# Design review: an antibody Fv against a BspA family protein

The target was the BspA family leucine-rich repeat surface protein from Mycoplasma capricolum.

Target sequence: PKEIKSLRNAFANRFEHHKEVTGFETWDTSEIIDMSYTFYNNETINVDLSSWKTDKVTNMQGMFKNAIKFNNNGKPLSWNTTKVT

Starting Fv, numbered sequentially along each chain: VH: EVQLQQSGAELVKPGASVKLSCKASGYTYNFEDIHWVKQRPGQGLEWIGLIITFNSETYYNEKFKTRATLTVDKSSSTAYMQLSSLTSEDSAVYYCARLKLLDIPDDEDVWGTGTTVTVSS VL: QIVLTQSPALMAASPGEKVTITCSVSSSIRTSNLHWYQQKSETSPKPWIYGTSKLASGVPIRFSGSGSGTSYSLTISSLEAEDAATYYCQQVLKPPVTFGGGTKLEIK

Folding the sequences together gives this model.
Amino acid sequence: PKEIKSLRNAFANRFEHHKEVTGFETWDTSEIIDMSYTFYNNETINVDLSSWKTDKVTNMQGMFKNAIKFNNNGKPLSWNTTKVT
Amino acid sequence: EVQLQQSGAELVKPGASVKLSCKASGYTYNFEDIHWVKQRPGQGLEWIGLIITFNSETYYNEKFKTRATLTVDKSSSTAYMQLSSLTSEDSAVYYCARLKLLDIPDDEDVWGTGTTVTVSS
Amino acid sequence: QIVLTQSPALMAASPGEKVTITCSVSSSIRTSNLHWYQQKSETSPKPWIYGTSKLASGVPIRFSGSGSGTSYSLTISSLEAEDAATYYCQQVLKPPVTFGGGTKLEIK
């Protein structure tokens, strides 16, 4: 999404059940600054996020907290986190 | 500071529809999930539903599911609620709000000032 | 759905008195999922207490909250005239989000 700069809470579970959403792993994240709590309490997520660009991200607090199945679909994850505070 | 500005009062006839707006301002980035809450005069608060503004996913209270439609326009940072087949029971103040659902820091509620809908007859 | 029952529905108290409002929940919820709101006439509800016991911004320290499971309360240690309002509890564990019926607090 070109005019989106925040993924805060984007795929976090709001209630006990959350319907899975797919396809987002291919999104252009190059302009994203805030990824805090993106997958908070998302107990089913396990997709390959290696294509996500994180160069501008400053906040990843709680991004995968309680995302108990997440393993980047079994692949290594090497994000640029130099601006994360 | 984040604010939710709601559209003005509506006077409508039974059987009609109404579409209420809720414009968000004060967000550094894209605006967040919007809840809608009904309050009849002198009565308590009743949750209508939630729209996740990022992907337009919706949750509805079953009481309203067949008549309420929640939408967003990301380009204008505006959420909408359309309520159809209005009856006198729908005369109420309708609030839009960001409610704290997640146990995470710094995510306090923001409530709009409310839109009064009066269904005449 | 989860039903919240507040008690009392209406009460009056004098300035300086201790006031306790209760919220009974039809099934056990987590303390993080119980919130309180203050509403004065002609205005929108204001967040008051989050997660059972955390005061929202600007709320005077004379307010406190406690509880667990199915039983929660809001307490005002020393009532002030400005505290006259209706107080609602709210659960956010399961949809639909539900509120208590409210407790209207008046000053004698």

All structures and outcomes here were computational predictions, and none was confirmed by experiment.

## Mutant 1

Heavy N30T and D33S with light P95D were predicted to be harmful. Heavy Asn30 had hydrogen-bonded to the backbone of target Lys5 and Ser6, heavy Asp33 had formed a salt bridge with target Arg14, and light Pro95 had rested against target Phe15. The replacements kept only marginal contact and the pose shifted, so the starting design remained the current lead.

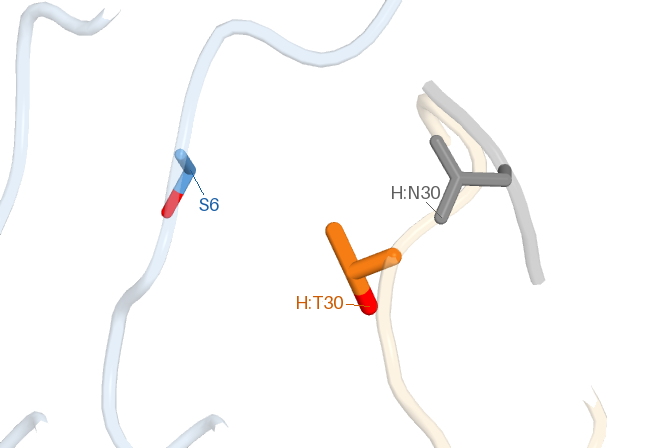
Heavy N30T beside target Ser6, with the old binder laid onto the new pose (old side chain gray, new orange, target blue). The close-ups each come from a single predicted structure, whose polar contacts are dashed; the text follows the consensus of the predictions, so the two can differ.

## Mutant 2

Heavy L101I and P105K were predicted to be harmless but brought no gain and were not kept. Heavy Ile101 held target Phe15 but lost Arg14, which heavy Leu102 picked up, perhaps compensating. Heavy Lys105 only grazed target Tyr37, where proline had packed.

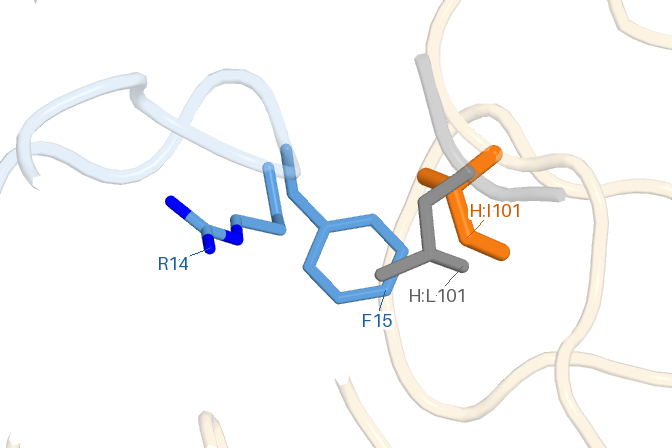
Heavy L101I with target Arg14 and Phe15.

## Mutant 3

Heavy F54P with light V92T outperformed the starting design in silico and became the current lead. The smaller heavy Pro54 kept target Leu7 and Ala10 but released Phe11 and Trp27. Neighboring heavy Asn55 then reached target Phe11 and hydrogen-bonded to the Ala10 backbone, suggesting a better-seated CDR-H2 loop. Light Thr92 stayed peripheral, though its effect was not isolated.

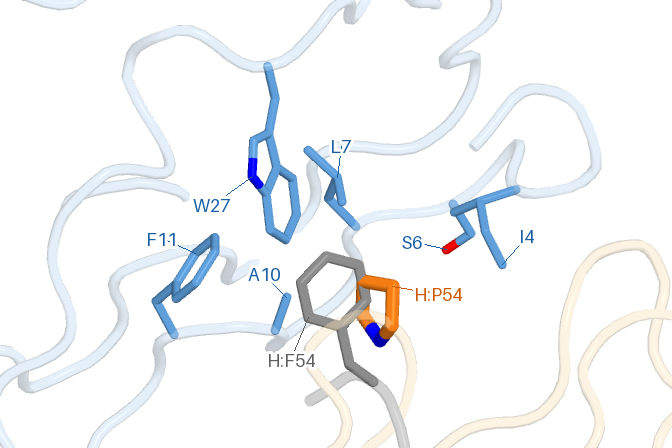
Heavy F54P with target Leu7, Ala10, Phe11 and Trp27.

## Mutant 4

Heavy T53V and E57D were predicted to be tolerated, leaving the current lead unchanged. Heavy Thr53 had little contact to lose. The shorter heavy Asp57 gave up target Val21 but formed a salt bridge with Lys19, possibly an even trade.

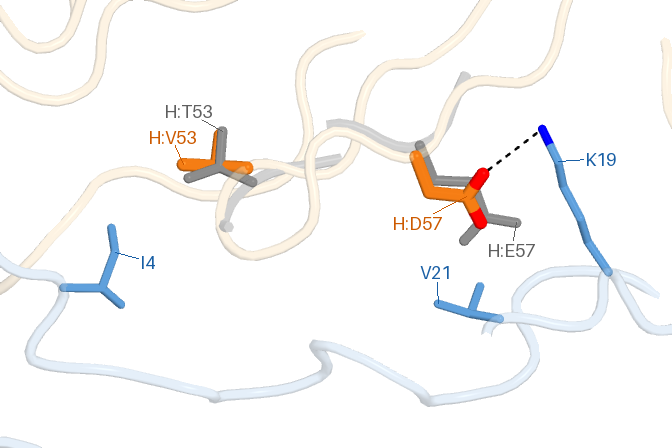
Heavy E57D and T53V with target Ile4, Lys19 and Val21.

## Mutant 5

Heavy I52F and L101F were predicted to be severely damaging. Heavy Phe52 added contact with target Val21, but heavy Phe101 exchanged packing against target Arg14 and Phe15 for a backbone hydrogen bond to Asn13. The binder moved, perhaps to accommodate the larger rings, and heavy Tyr29 lost target Lys5, Ser6 and Ile33.

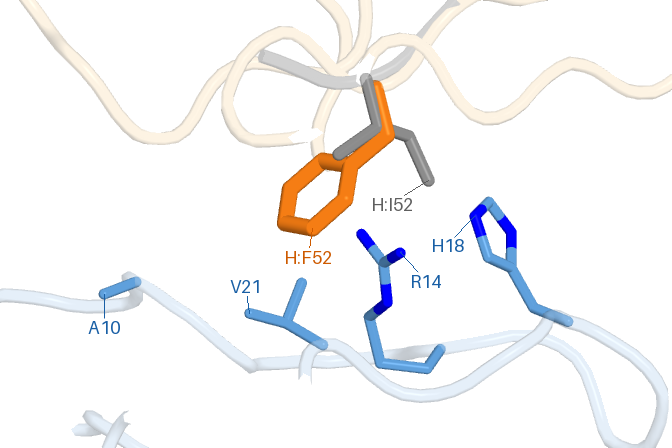
Heavy I52F near target Arg14 and Val21, with the old binder laid onto the new pose.

## Mutant 6

Heavy L50R and I104V with light L93K greatly underperformed in silico. Heavy Ile104 had lain against target Tyr37 and Tyr40, and light Leu93 against target Glu16. The mutant could not be placed reliably, so repulsion between heavy Arg50 and target Arg14 was only a possibility.

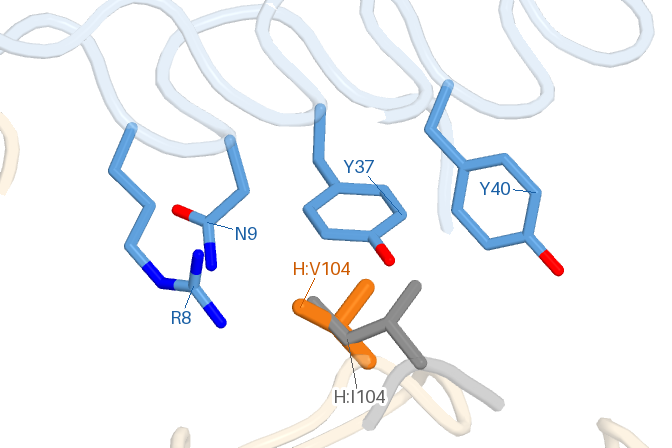
Heavy I104V with target Tyr37 and Tyr40.

## Mutant 7

Combining heavy Y29R and E57Q with light P95Y was predicted to be very harmful. Heavy Tyr29 had spanned target Lys5, Ser6, Ile33 and Asp34, heavy Glu57 had met target Lys19 and Val21, and light Pro95 had adjoined target Phe15. No dependable complex emerged to show which change mattered.

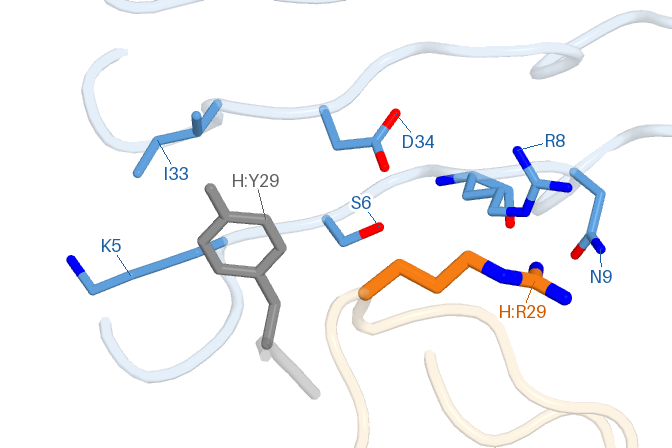
Heavy Y29R near target Lys5, Ser6, Ile33 and Asp34, with the mutant laid onto the earlier pose.

## Mutant 8

Heavy N30T, L102Q and D103I were predicted to be highly damaging. They removed the hydrogen-bonding amide of heavy Asn30, put a polar group where leucine had packed against target Asn9, Ala12, Arg14 and Tyr40, and replaced an aspartate whose backbone bonded to Tyr40. The new arrangement was too uncertain to interpret.

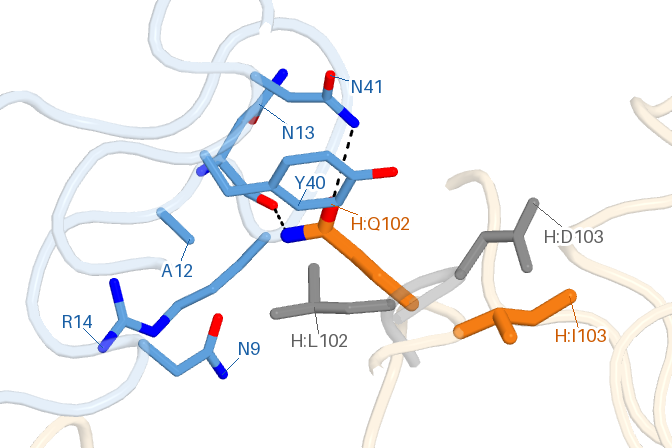
Heavy L102Q and D103I with target Asn9, Ala12, Arg14 and Tyr40.

## Mutant 9

With heavy Y29W, E57A and I104V, the Fv underperformed in silico by a wide margin. The mutations enlarged the ring beside target Lys5 and Ile33 and trimmed the side chains facing target Lys19 and Tyr37. The binder's position was unresolved, leaving the cause open.

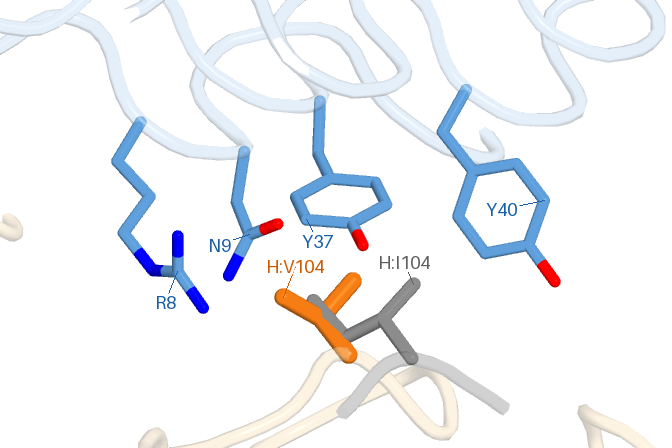
Heavy I104V with target Arg8, Asn9, Tyr37 and Tyr40.

## Mutant 10

Heavy L50I and L101I were predicted to be harmless, and the current lead stood. Heavy Ile101 preserved leucine's packing against target Arg14 and Phe15, as suited a similarly sized hydrophobic residue, and heavy position 50 remained marginal. Heavy Tyr59 lost target Phe15 at no evident cost.

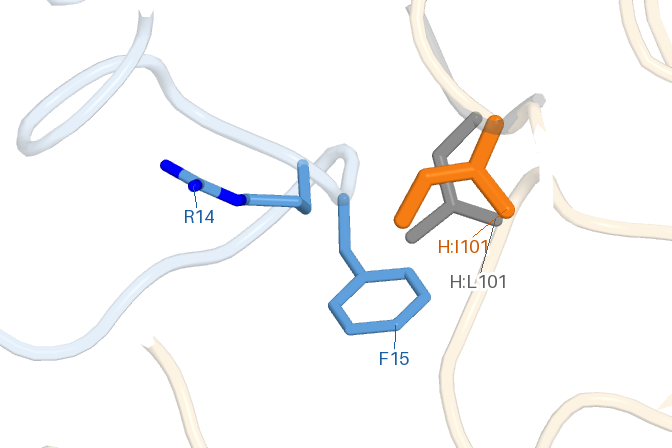
Heavy L101I beside target Arg14 and Phe15.

## Mutant 11

Heavy Y29H and E57D with light L93R underperformed the current lead in silico. Light Arg93 added a salt bridge to target Glu16. However, heavy His29 merely brushed the target's N-terminal stretch, heavy Asp57 lost target Lys19, and heavy Asn30 lost its bond to target Lys5. These losses apparently outweighed the new charge pair.

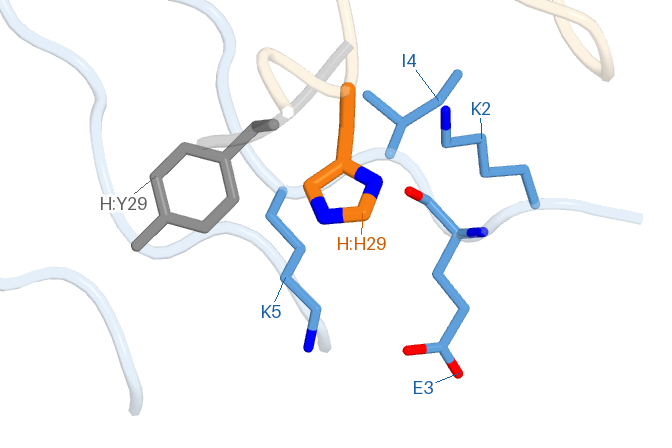
Heavy Y29H near target Lys2 through Lys5, with the old binder laid onto the new pose.

## Mutant 12

Heavy L50F and N55L with light L93K were predicted to be advantageous and were carried forward. Heavy Phe50 packed against target Arg14 and Phe15, which leucine had scarcely reached. Heavy Leu55 traded a hydrogen bond for nonpolar contact with target Ala10 while retaining Phe11 and Trp27. Light Lys93 loosened from target Glu16, so improved heavy-chain packing was the likelier explanation, although no mutation was tested alone.

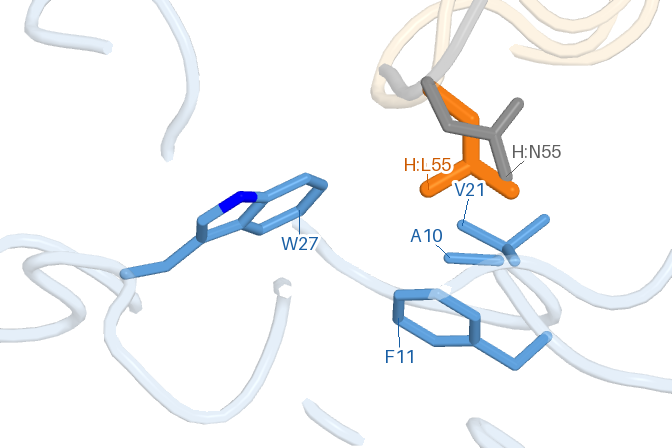
Heavy N55L with target Ala10, Phe11, Val21 and Trp27.

## Mutant 13

Heavy N30Q, Y59F and L101M were predicted to be harmful. The longer heavy Gln30 still bonded to the target backbone at Ser6 but no longer at Lys5. Heavy Phe59, lacking the hydroxyl, lost hydrogen bonds to target His18 and the Lys19 backbone. Heavy Met101 kept leucine's contacts, making the missing bonds the more plausible cause.

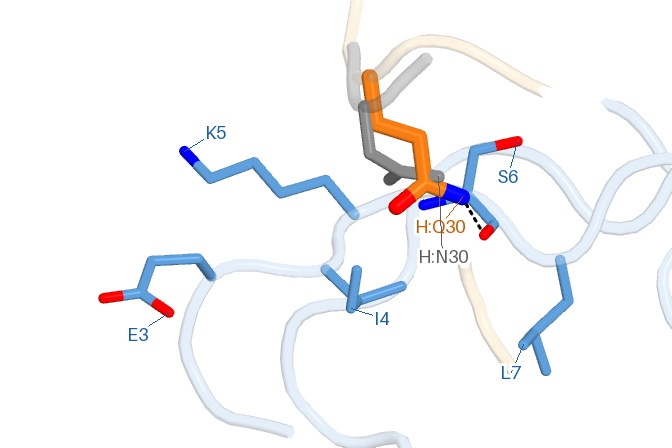
Heavy N30Q with target Ile4, Lys5 and Ser6.

## Mutant 14

Together, heavy N30R, F50Y and Y59D were predicted to be severely damaging. Heavy Arg30 gave up asparagine's hydrogen bonds and brought a positive charge near target Arg8, probably causing repulsion. Heavy Tyr50 kept target Phe15 but lost Arg14, and heavy Asp59 made no consistent contact where tyrosine had engaged target His18 and Lys19.

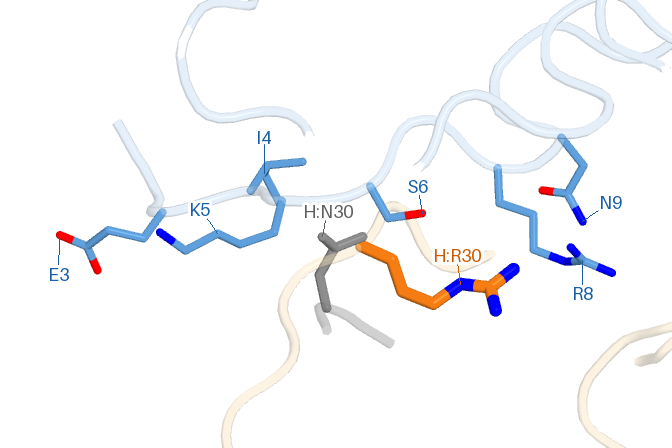
Heavy N30R with target Lys5, Ser6 and Arg8.

## Mutant 15

Heavy T53S with light K94R and P95A was predicted to be helpful, and this mutant became the current lead. Light Arg94 packed against target Glu16 and formed a salt bridge where lysine had hardly made contact, a plausible but unisolated source of the gain. Light Ala95 retained target Phe15. Heavy Ser53 stayed off the target, while adjacent Pro54 gained target Ile4.

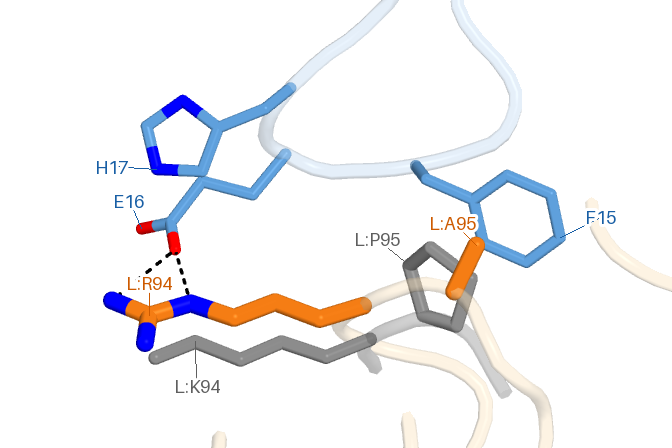
Light K94R and P95A with target Phe15, Glu16 and His17.

## Mutant 16

Heavy P54M with light K93H and A95F underperformed sharply in silico. Heavy Met54 reached target Leu7 and Trp27, but light His93 left target Glu16 for Phe15, and light Phe95 left target Phe15 for His18. The pose changed and the salt bridge from heavy Asp33 to target Arg14 broke, suggesting that added bulk had displaced the binder.

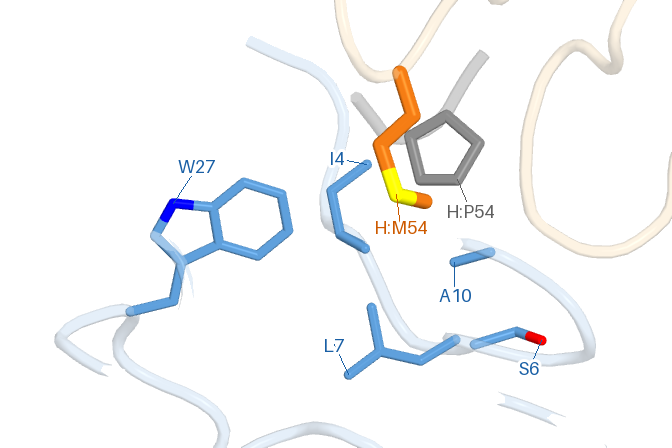
Heavy P54M with target Ile4, Leu7 and Trp27.

## Final design and target preferences

Mutant 15 was the best overall, far outperforming the start in silico with a confidently predicted interface. It carried heavy L50F, T53S, F54P and N55L, and light V92T, L93K, K94R and P95A.

Final sequence: VH: EVQLQQSGAELVKPGASVKLSCKASGYTYNFEDIHWVKQRPGQGLEWIGFIISPLSETYYNEKFKTRATLTVDKSSSTAYMQLSSLTSEDSAVYYCARLKLLDIPDDEDVWGTGTTVTVSS VL: QIVLTQSPALMAASPGEKVTITCSVSSSIRTSNLHWYQQKSETSPKPWIYGTSKLASGVPIRFSGSGSGTSYSLTISSLEAEDAATYYCQQTKRAPVTFGGGTKLEIK

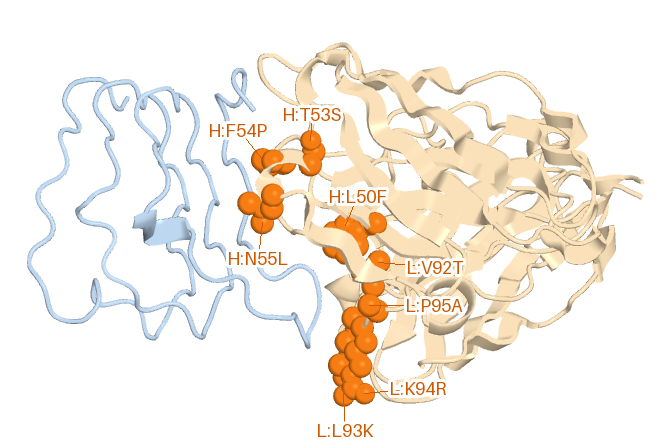
The final complex, with the target pale blue, the binder pale orange and side chains differing from the start as orange spheres.

The predictions favored hydrophobic packing around target Arg14 and Phe15, with phenylalanine at heavy 50 and leucine or isoleucine at heavy 101. They also favored compact heavy Pro54 beside Leu55, which covered target Phe11 and Trp27, while heavy Leu102 and Ile104 covered target Tyr40. Heavy Tyr29 supplied aromatic packing, heavy Asn30 a short amide for the target backbone, and heavy Tyr59 a hydroxyl for target His18. Heavy Asp33 and light Arg94 complemented the charges of target Arg14 and Glu16.

Because mutations came in groups, the warnings were provisional. The predictions disfavored every mutant that replaced heavy Tyr29, Asn30, Asp33 or Tyr59, shortened heavy Ile104, or put aspartate or an aromatic ring at light 95. They also argued against paired phenylalanines at heavy 52 and 101, and against arginine near target Arg8 or Arg14.